# Designing a minibinder against a YceI family protein

The target is a YceI family protein from Burkholderiales.

Target sequence: MSRSALSLALAATVAATAANAQTVVRDGSEIAFTTRQMGVPVDGRFTQWQAQMRFDPKNPATGSVSFTIDTGSASFGASETDAEVKKPEWFYVVKFPRASFTSTGIQATGPGRYAVAGQLTIKGKAQPLTVPVQLAGDTASGSFAIKRLAFDIGSGDWADTSMVADEVQVRFKLKLAGLPK

Starting binder: MREEERRRLIRQFREDSRKFDEFIRYLRRALERARKNDGERSRRKLRRYRRLLRLARLMARVFRRRYRRKLRRLR

Predicted starting complex, target first:
Amino acid sequence: MSRSALSLALAATVAATAANAQTVVRDGSEIAFTTRQMGVPVDGRFTQWQAQMRFDPKNPATGSVSFTIDTGSASFGASETDAEVKKPEWFYVVKFPRASFTSTGIQATGPGRYAVAGQLTIKGKAQPLTVPVQLAGDTASGSFAIKRLAFDIGSGDWADTSMVADEVQVRFKLKLAGLPK
Amino acid sequence: MREEERRRLIRQFREDSRKFDEFIRYLRRALERARKNDGERSRRKLRRYRRLLRLARLMARVFRRRYRRKLRRLR
């Protein structure tokens, strides 16, 4: 019985009740990121992830968001890179097959704008994070930066930030069904 | 259109390739300087620059393959 599989499954099931839950429509949705490699922006995305969310624009504080991302689904459109990022120096997919974000609070910050506070866990390391979100129609989108070395992503020789920048820009677009009028 | 997007991609590739080439050239010069000097500190720098140069060349190779795939999709 694998401790890592049990732990990740338990963390992934923490979600809001389904009565007001939204469904993420996969077509039109994306979780992507940009790294800088020797100053050159290089894009990647995750192709497998799950989300549970409850959100009422009129009562944002009552909402919740939970994401689980399959770290082995990272794709740069190049098989060598896709294989490299699964290694222990990077995501270490064998030991840490999933990354997660679990919200701790949602606040309105303006018309159609929200701040989602939560914990981002990658490679077993949890960091607090507040994500700015723009809701326009049925689409929630935004971007935020992380410091990859805080999650031990890219260790050893790869920790040289002149080779791969510490900052990684994450972008998301989530097409939602079930938003209240 | 596809032709405009193709031209933009080629321009971007040239700009990004220049950045890779500049950084690799910097590493080669750093390696050459480390070879001219004696001592333990110079030997550690030599080992480090050799590793970094190998990795930088790998990253550039992967980048060029990704560019070629993007270009193929626009044909």

All structures and binding outcomes here are computed predictions, not measurements.

## 1. R48->N and L55->F

Q: Binder R48 forms a salt bridge with target D160, and L55 rests against target W158. What do R48->N and L55->F do?

A: The variant is predicted to bind more weakly than the starting design, which remains the current lead. Losing the charge pair may contribute, but no reliable complex emerges to show this.

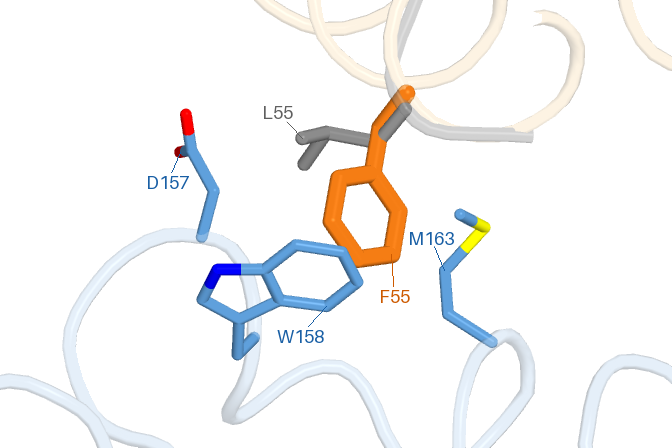
L55->F overlaid on the earlier pose, with the old side chain gray, the new one orange, and target D157, W158 and M163 blue. In every panel, a dashed line is a polar contact in that particular model; the discussion ignores those that don't recur across predictions.

## 2. A56->V and R66->I

Q: Binder A56 touches target M38 and M163, while R66 hydrogen-bonds to the target backbone at D43 and F76. How do A56->V and R66->I fare?

A: Predicted binding is weaker, and the binder's placement is uncertain. Valine may crowd the methionines, and isoleucine's side chain cannot donate hydrogen bonds.

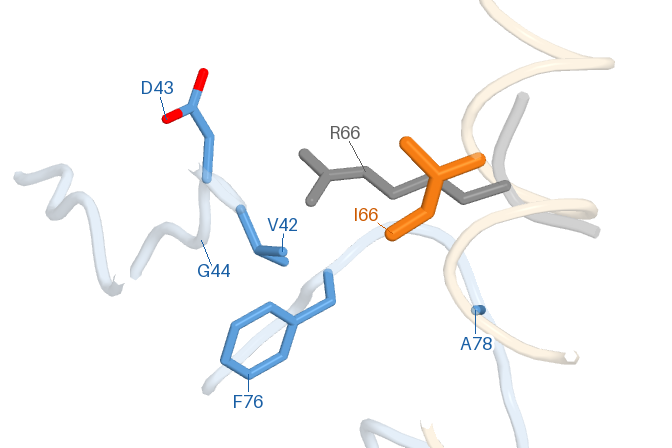
R66->I near target D43 and F76.

## 3. R48->N and A56->G

Q: What follows from R48->N, at the salt bridge to target D160, combined with A56->G, beside target M38 and M163?

A: This pair is predicted to bind more weakly. Its contacts cannot be read confidently, though removing either a charge or a helix-favoring methyl group could be costly.

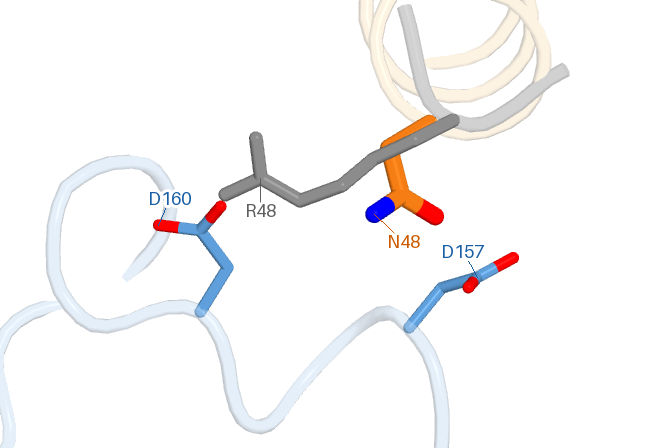
R48->N overlaid on the earlier pose, near target D157 and D160.

## 4. K19->Y and L55->Y

Q: Binder K19 in helix 1 touches target V40, and L55 in helix 2 touches target W158. What happens with K19->Y and L55->Y?

A: The variant is predicted to bind far more weakly. No dependable pose explains why, and neither tyrosine can be blamed alone.

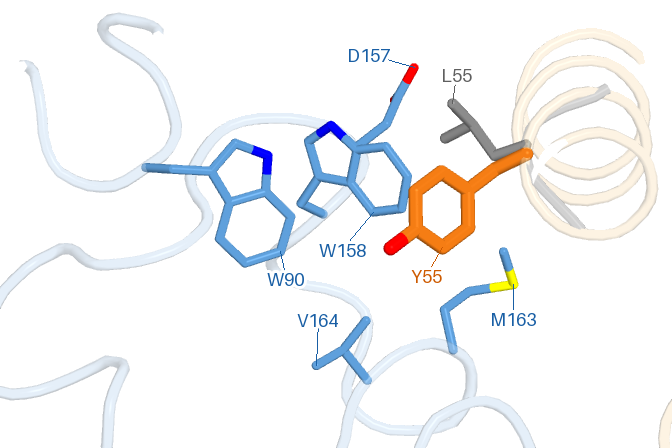
L55->Y overlaid on the earlier pose, near target W90, W158 and M163.

## 5. K19->E and R48->L

Q: Binder K19 lies against target V40, and R48 pairs with target D160. What do K19->E and R48->L change?

A: Much weaker binding is predicted, without a trustworthy pose. Both substitutions reduce positive charge, which may suit this acidic site poorly.

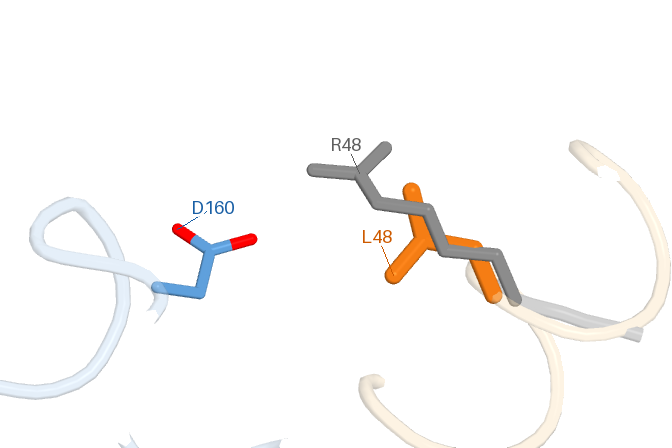
R48->L overlaid on the earlier pose, near target D160.

## 6. F23->Y

Q: In helix 1, binder F23 contacts target M38, S162 and M163. What does adding a hydroxyl through F23->Y do?

A: The variant is predicted to bind more tightly and becomes the current lead. Y23 keeps those contacts and hydrogen-bonds to target S162, while helix 2 gains packing against target E84, D157 and W158. Both effects may contribute.

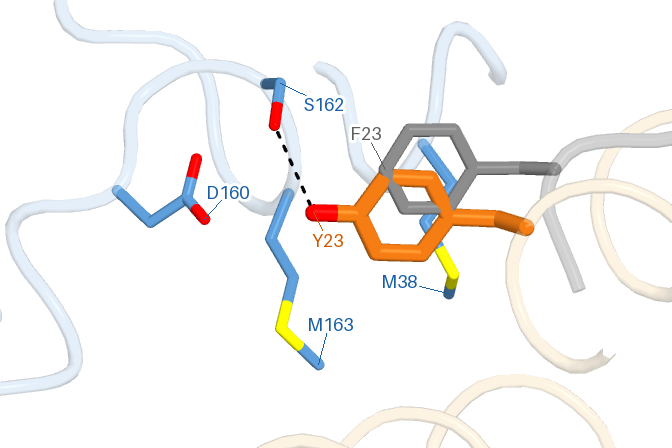
F23->Y with target M38, S162 and M163.

## 7. R48->N

Q: Binder R48 now forms salt bridges with target D157 and D160. How does R48->N fare alone?

A: It is predicted to bind more weakly than the current lead. N48 hydrogen-bonds to target D157 and touches W158, but the binder shifts, and helix 1 loses some contacts with target M38 and V40. A neutral amide probably cannot replace arginine's attraction to this acidic loop.

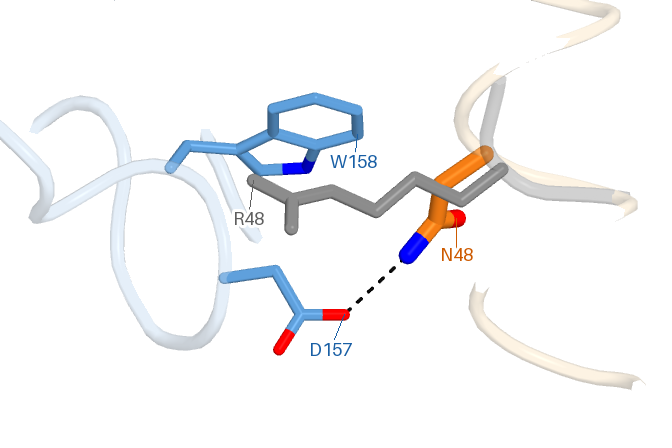
R48->N near target D157 and W158, with the old binder overlaid on the new pose.

## 8. L55->Y and V62->L

Q: Binder L55 touches target E84, W158 and M163, and V62 touches target A78. What comes of L55->Y with V62->L?

A: Predicted to bind far more tightly, this variant becomes the current lead. Y55 retains leucine's partners, hydrogen-bonds to target Q37 and reaches W90 and V164. Binder L62 settles against target F76. Broader packing plausibly outweighs a lost salt bridge between binder R65 and target E80. L55->Y also appears in variant 4, so the accompanying residues evidently matter.

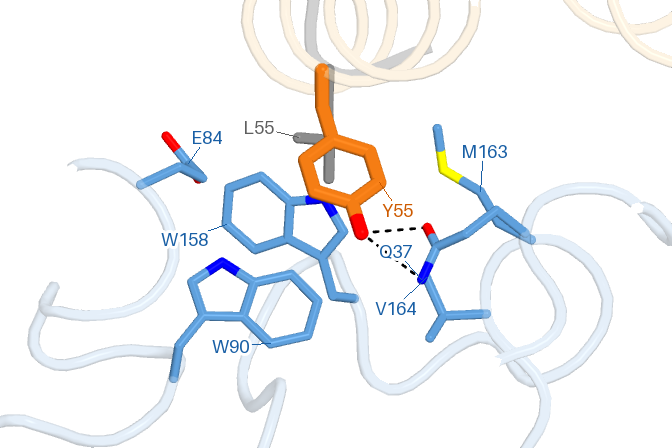
L55->Y among target Q37, W90, W158 and V164.

## 9. L52->Y

Q: Binder L52 nestles against target D157, W158 and M163. What is the effect of L52->Y?

A: The prediction is weaker binding. Y52 keeps these neighbors and hydrogen-bonds to the target's D157 backbone, but binder Y55 loses target W90 and V164, and binder L58 loses target T81. The rigid ring may disturb nearby packing.

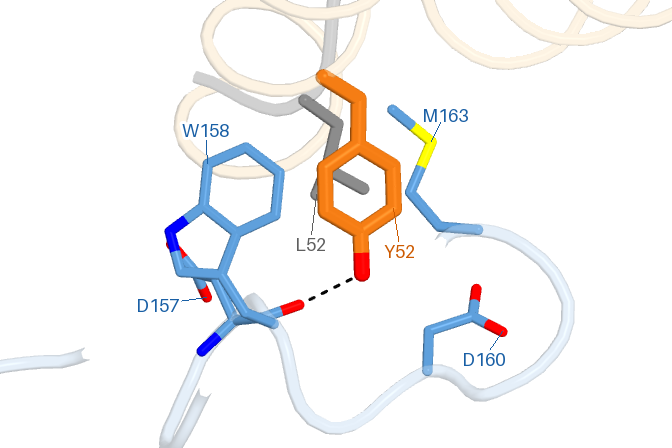
L52->Y beside target D157, W158 and M163.

## 10. D16->E and L27->A

Q: Binder D16 contacts target V40, while L27 only grazes target M163. How do D16->E and L27->A fare?

A: The variant is predicted to bind much more weakly. E16 still touches V40, and A27 has no stable target contact. Binder K19 approaches the similarly charged target R36, while binder Y23 loses its hydrogen bond and R51 its salt bridge to target E89. These indirect changes may explain the drop.

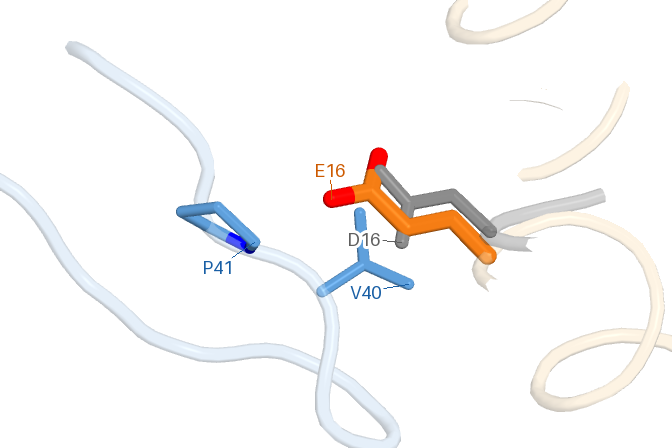
D16->E near target V40 and P41.

## 11. F63->N and R66->Q

Q: Binder F63 rests on target V40, and R66 hydrogen-bonds to the target backbone at D43 and F76. What follows F63->N and R66->Q?

A: This variant is predicted to bind more tightly and takes over as the current lead. N63 only brushes V40, while Q66 preserves both backbone bonds. Binder F20, R65 and R69 gain contacts with target Q37, A78 and G77, respectively, suggesting a better overall fit that cannot be assigned to either substitution.

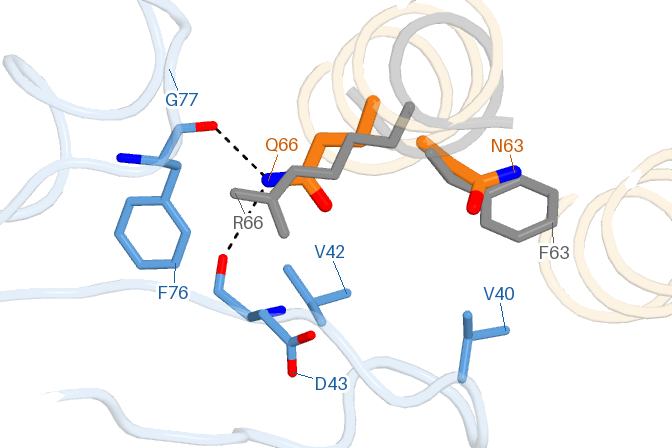
F63->N and R66->Q with target V40, D43 and F76.

## 12. L52->R and R72->A

Q: Binder L52 touches target D157, W158 and M163, whereas R72 has no consistent target partner. What do L52->R and R72->A do?

A: Predicted binding is about the same, so the current lead stays. R52 touches W158 and M163, bonds to D157's backbone and pairs with target D160, while A72 remains unengaged. Arginine's flexible stem may stand in for leucine.

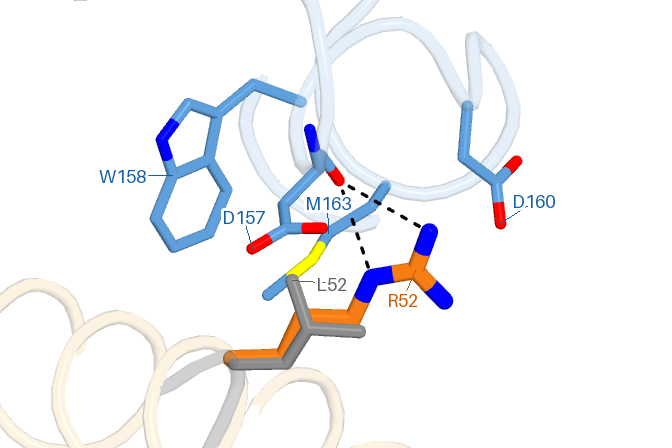
L52->R with target D157, W158, D160 and M163.

## 13. D16->N and R51->K

Q: Binder D16 touches target V40, and R51 forms a salt bridge with target D157. What results from D16->N and R51->K?

A: The variant is predicted to bind about as tightly and is not kept. Both interactions survive, probably because the replacements are conservative. K51 also touches target W158, while binder Y23 loses its hydrogen bond.

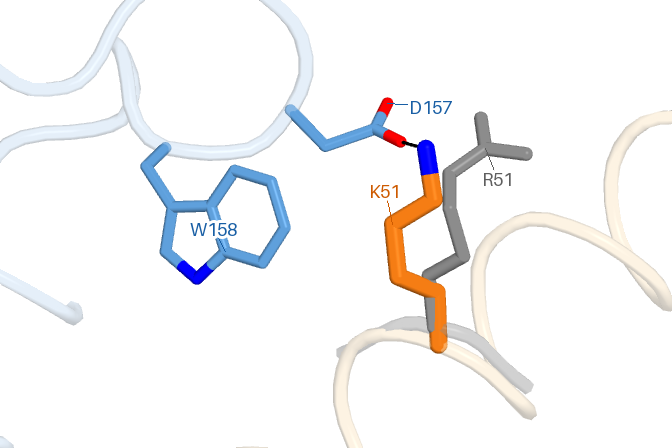
R51->K beside target D157 and W158.

## 14. R61->G and R65->Y

Q: Binder R61 pairs with target E80, and R65 contacts target A78. How do R61->G and R65->Y compare?

A: Predicted binding is essentially unchanged, and the current lead stands. G61 loses the salt bridge, while Y65 takes over binder R69's hydrogen bond to the target's G77 backbone. The contacts do not explain why the lost bridge is tolerated.

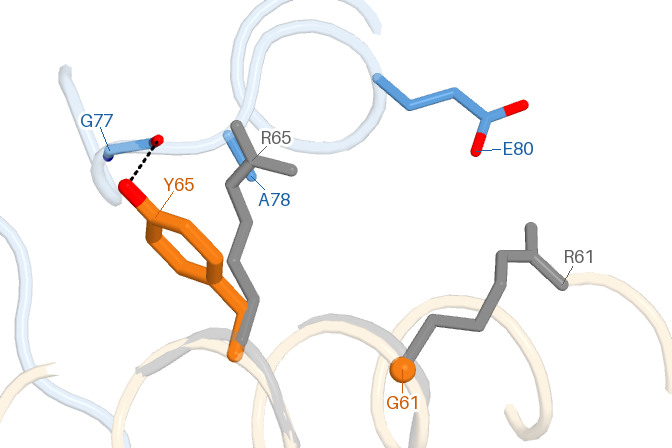
R61->G and R65->Y near target G77, A78 and E80.

## 15. A56->G and M59->L

Q: Binder A56 and M59 both contact target M38, and M59 also touches target Q37. What happens with A56->G and M59->L?

A: The pair is predicted to bind more weakly. L59 keeps both partners, but G56 scarcely reaches M38, and binder R48 loses its salt bridge to target D157. Glycine may loosen the helix and its packing.

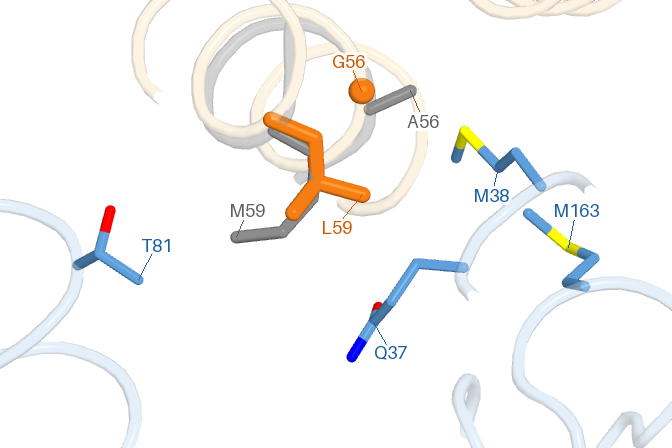
A56->G and M59->L with target Q37 and M38.

## 16. A56->L and R65->H

Q: Binder A56 sits against target M38, and R65 against target A78. What do A56->L and R65->H bring?

A: Weaker binding is predicted. H65 hydrogen-bonds to the target's G77 backbone, but L56 only skims target M38 and M163, and binder Y23 loses its hydrogen bond and its M163 contact. Leucine may wedge the surfaces apart.

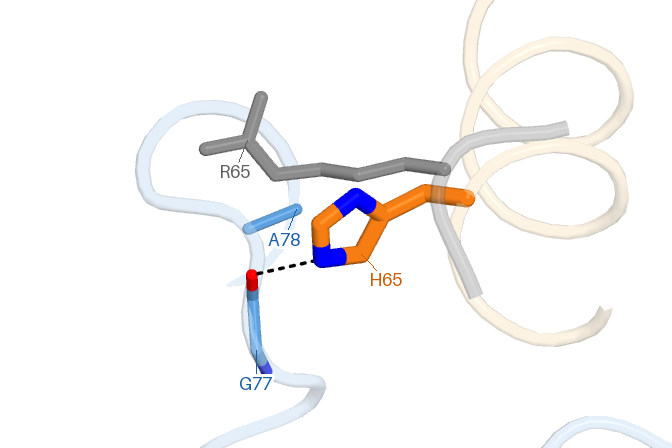
R65->H beside target G77 and A78.

## What this target wants

The best design is variant 11, carrying F23->Y, L55->Y, V62->L, F63->N and R66->Q. It is predicted to bind far more tightly than the start, with a confidently modelled interface.

Final sequence: MREEERRRLIRQFREDSRKFDEYIRYLRRALERARKNDGERSRRKLRRYRRLLRYARLMARLNRRQYRRKLRRLR

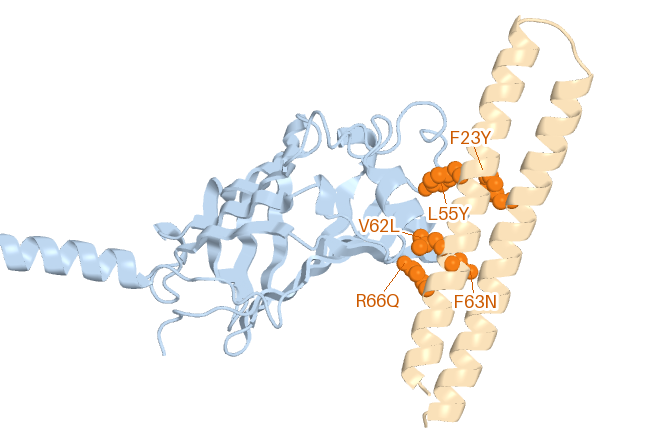
The final complex, with the target pale blue, the binder pale orange and side chains that differ from the start as orange spheres.

The predictions favor a largely nonpolar center, with binder F20, Y23, L52, Y55, A56 and M59 covering target M38, V40, W158 and M163. Tyrosine suits position 23, and also 55 when paired with L62, combining packing with hydrogen bonds to target S162 and Q37. Around this center, they favor positive side chains at binder 48 and 51, facing the target's acidic loop around D157, and a donor such as glutamine at binder 66 for the target backbone.

The predictions argue most directly against asparagine at binder 48 and tyrosine at 52, each tested alone. Alanine also looks safest at 56, although its replacements all come paired with other substitutions. An extra hydrogen bond appears to be a poor trade when it disrupts neighboring packing.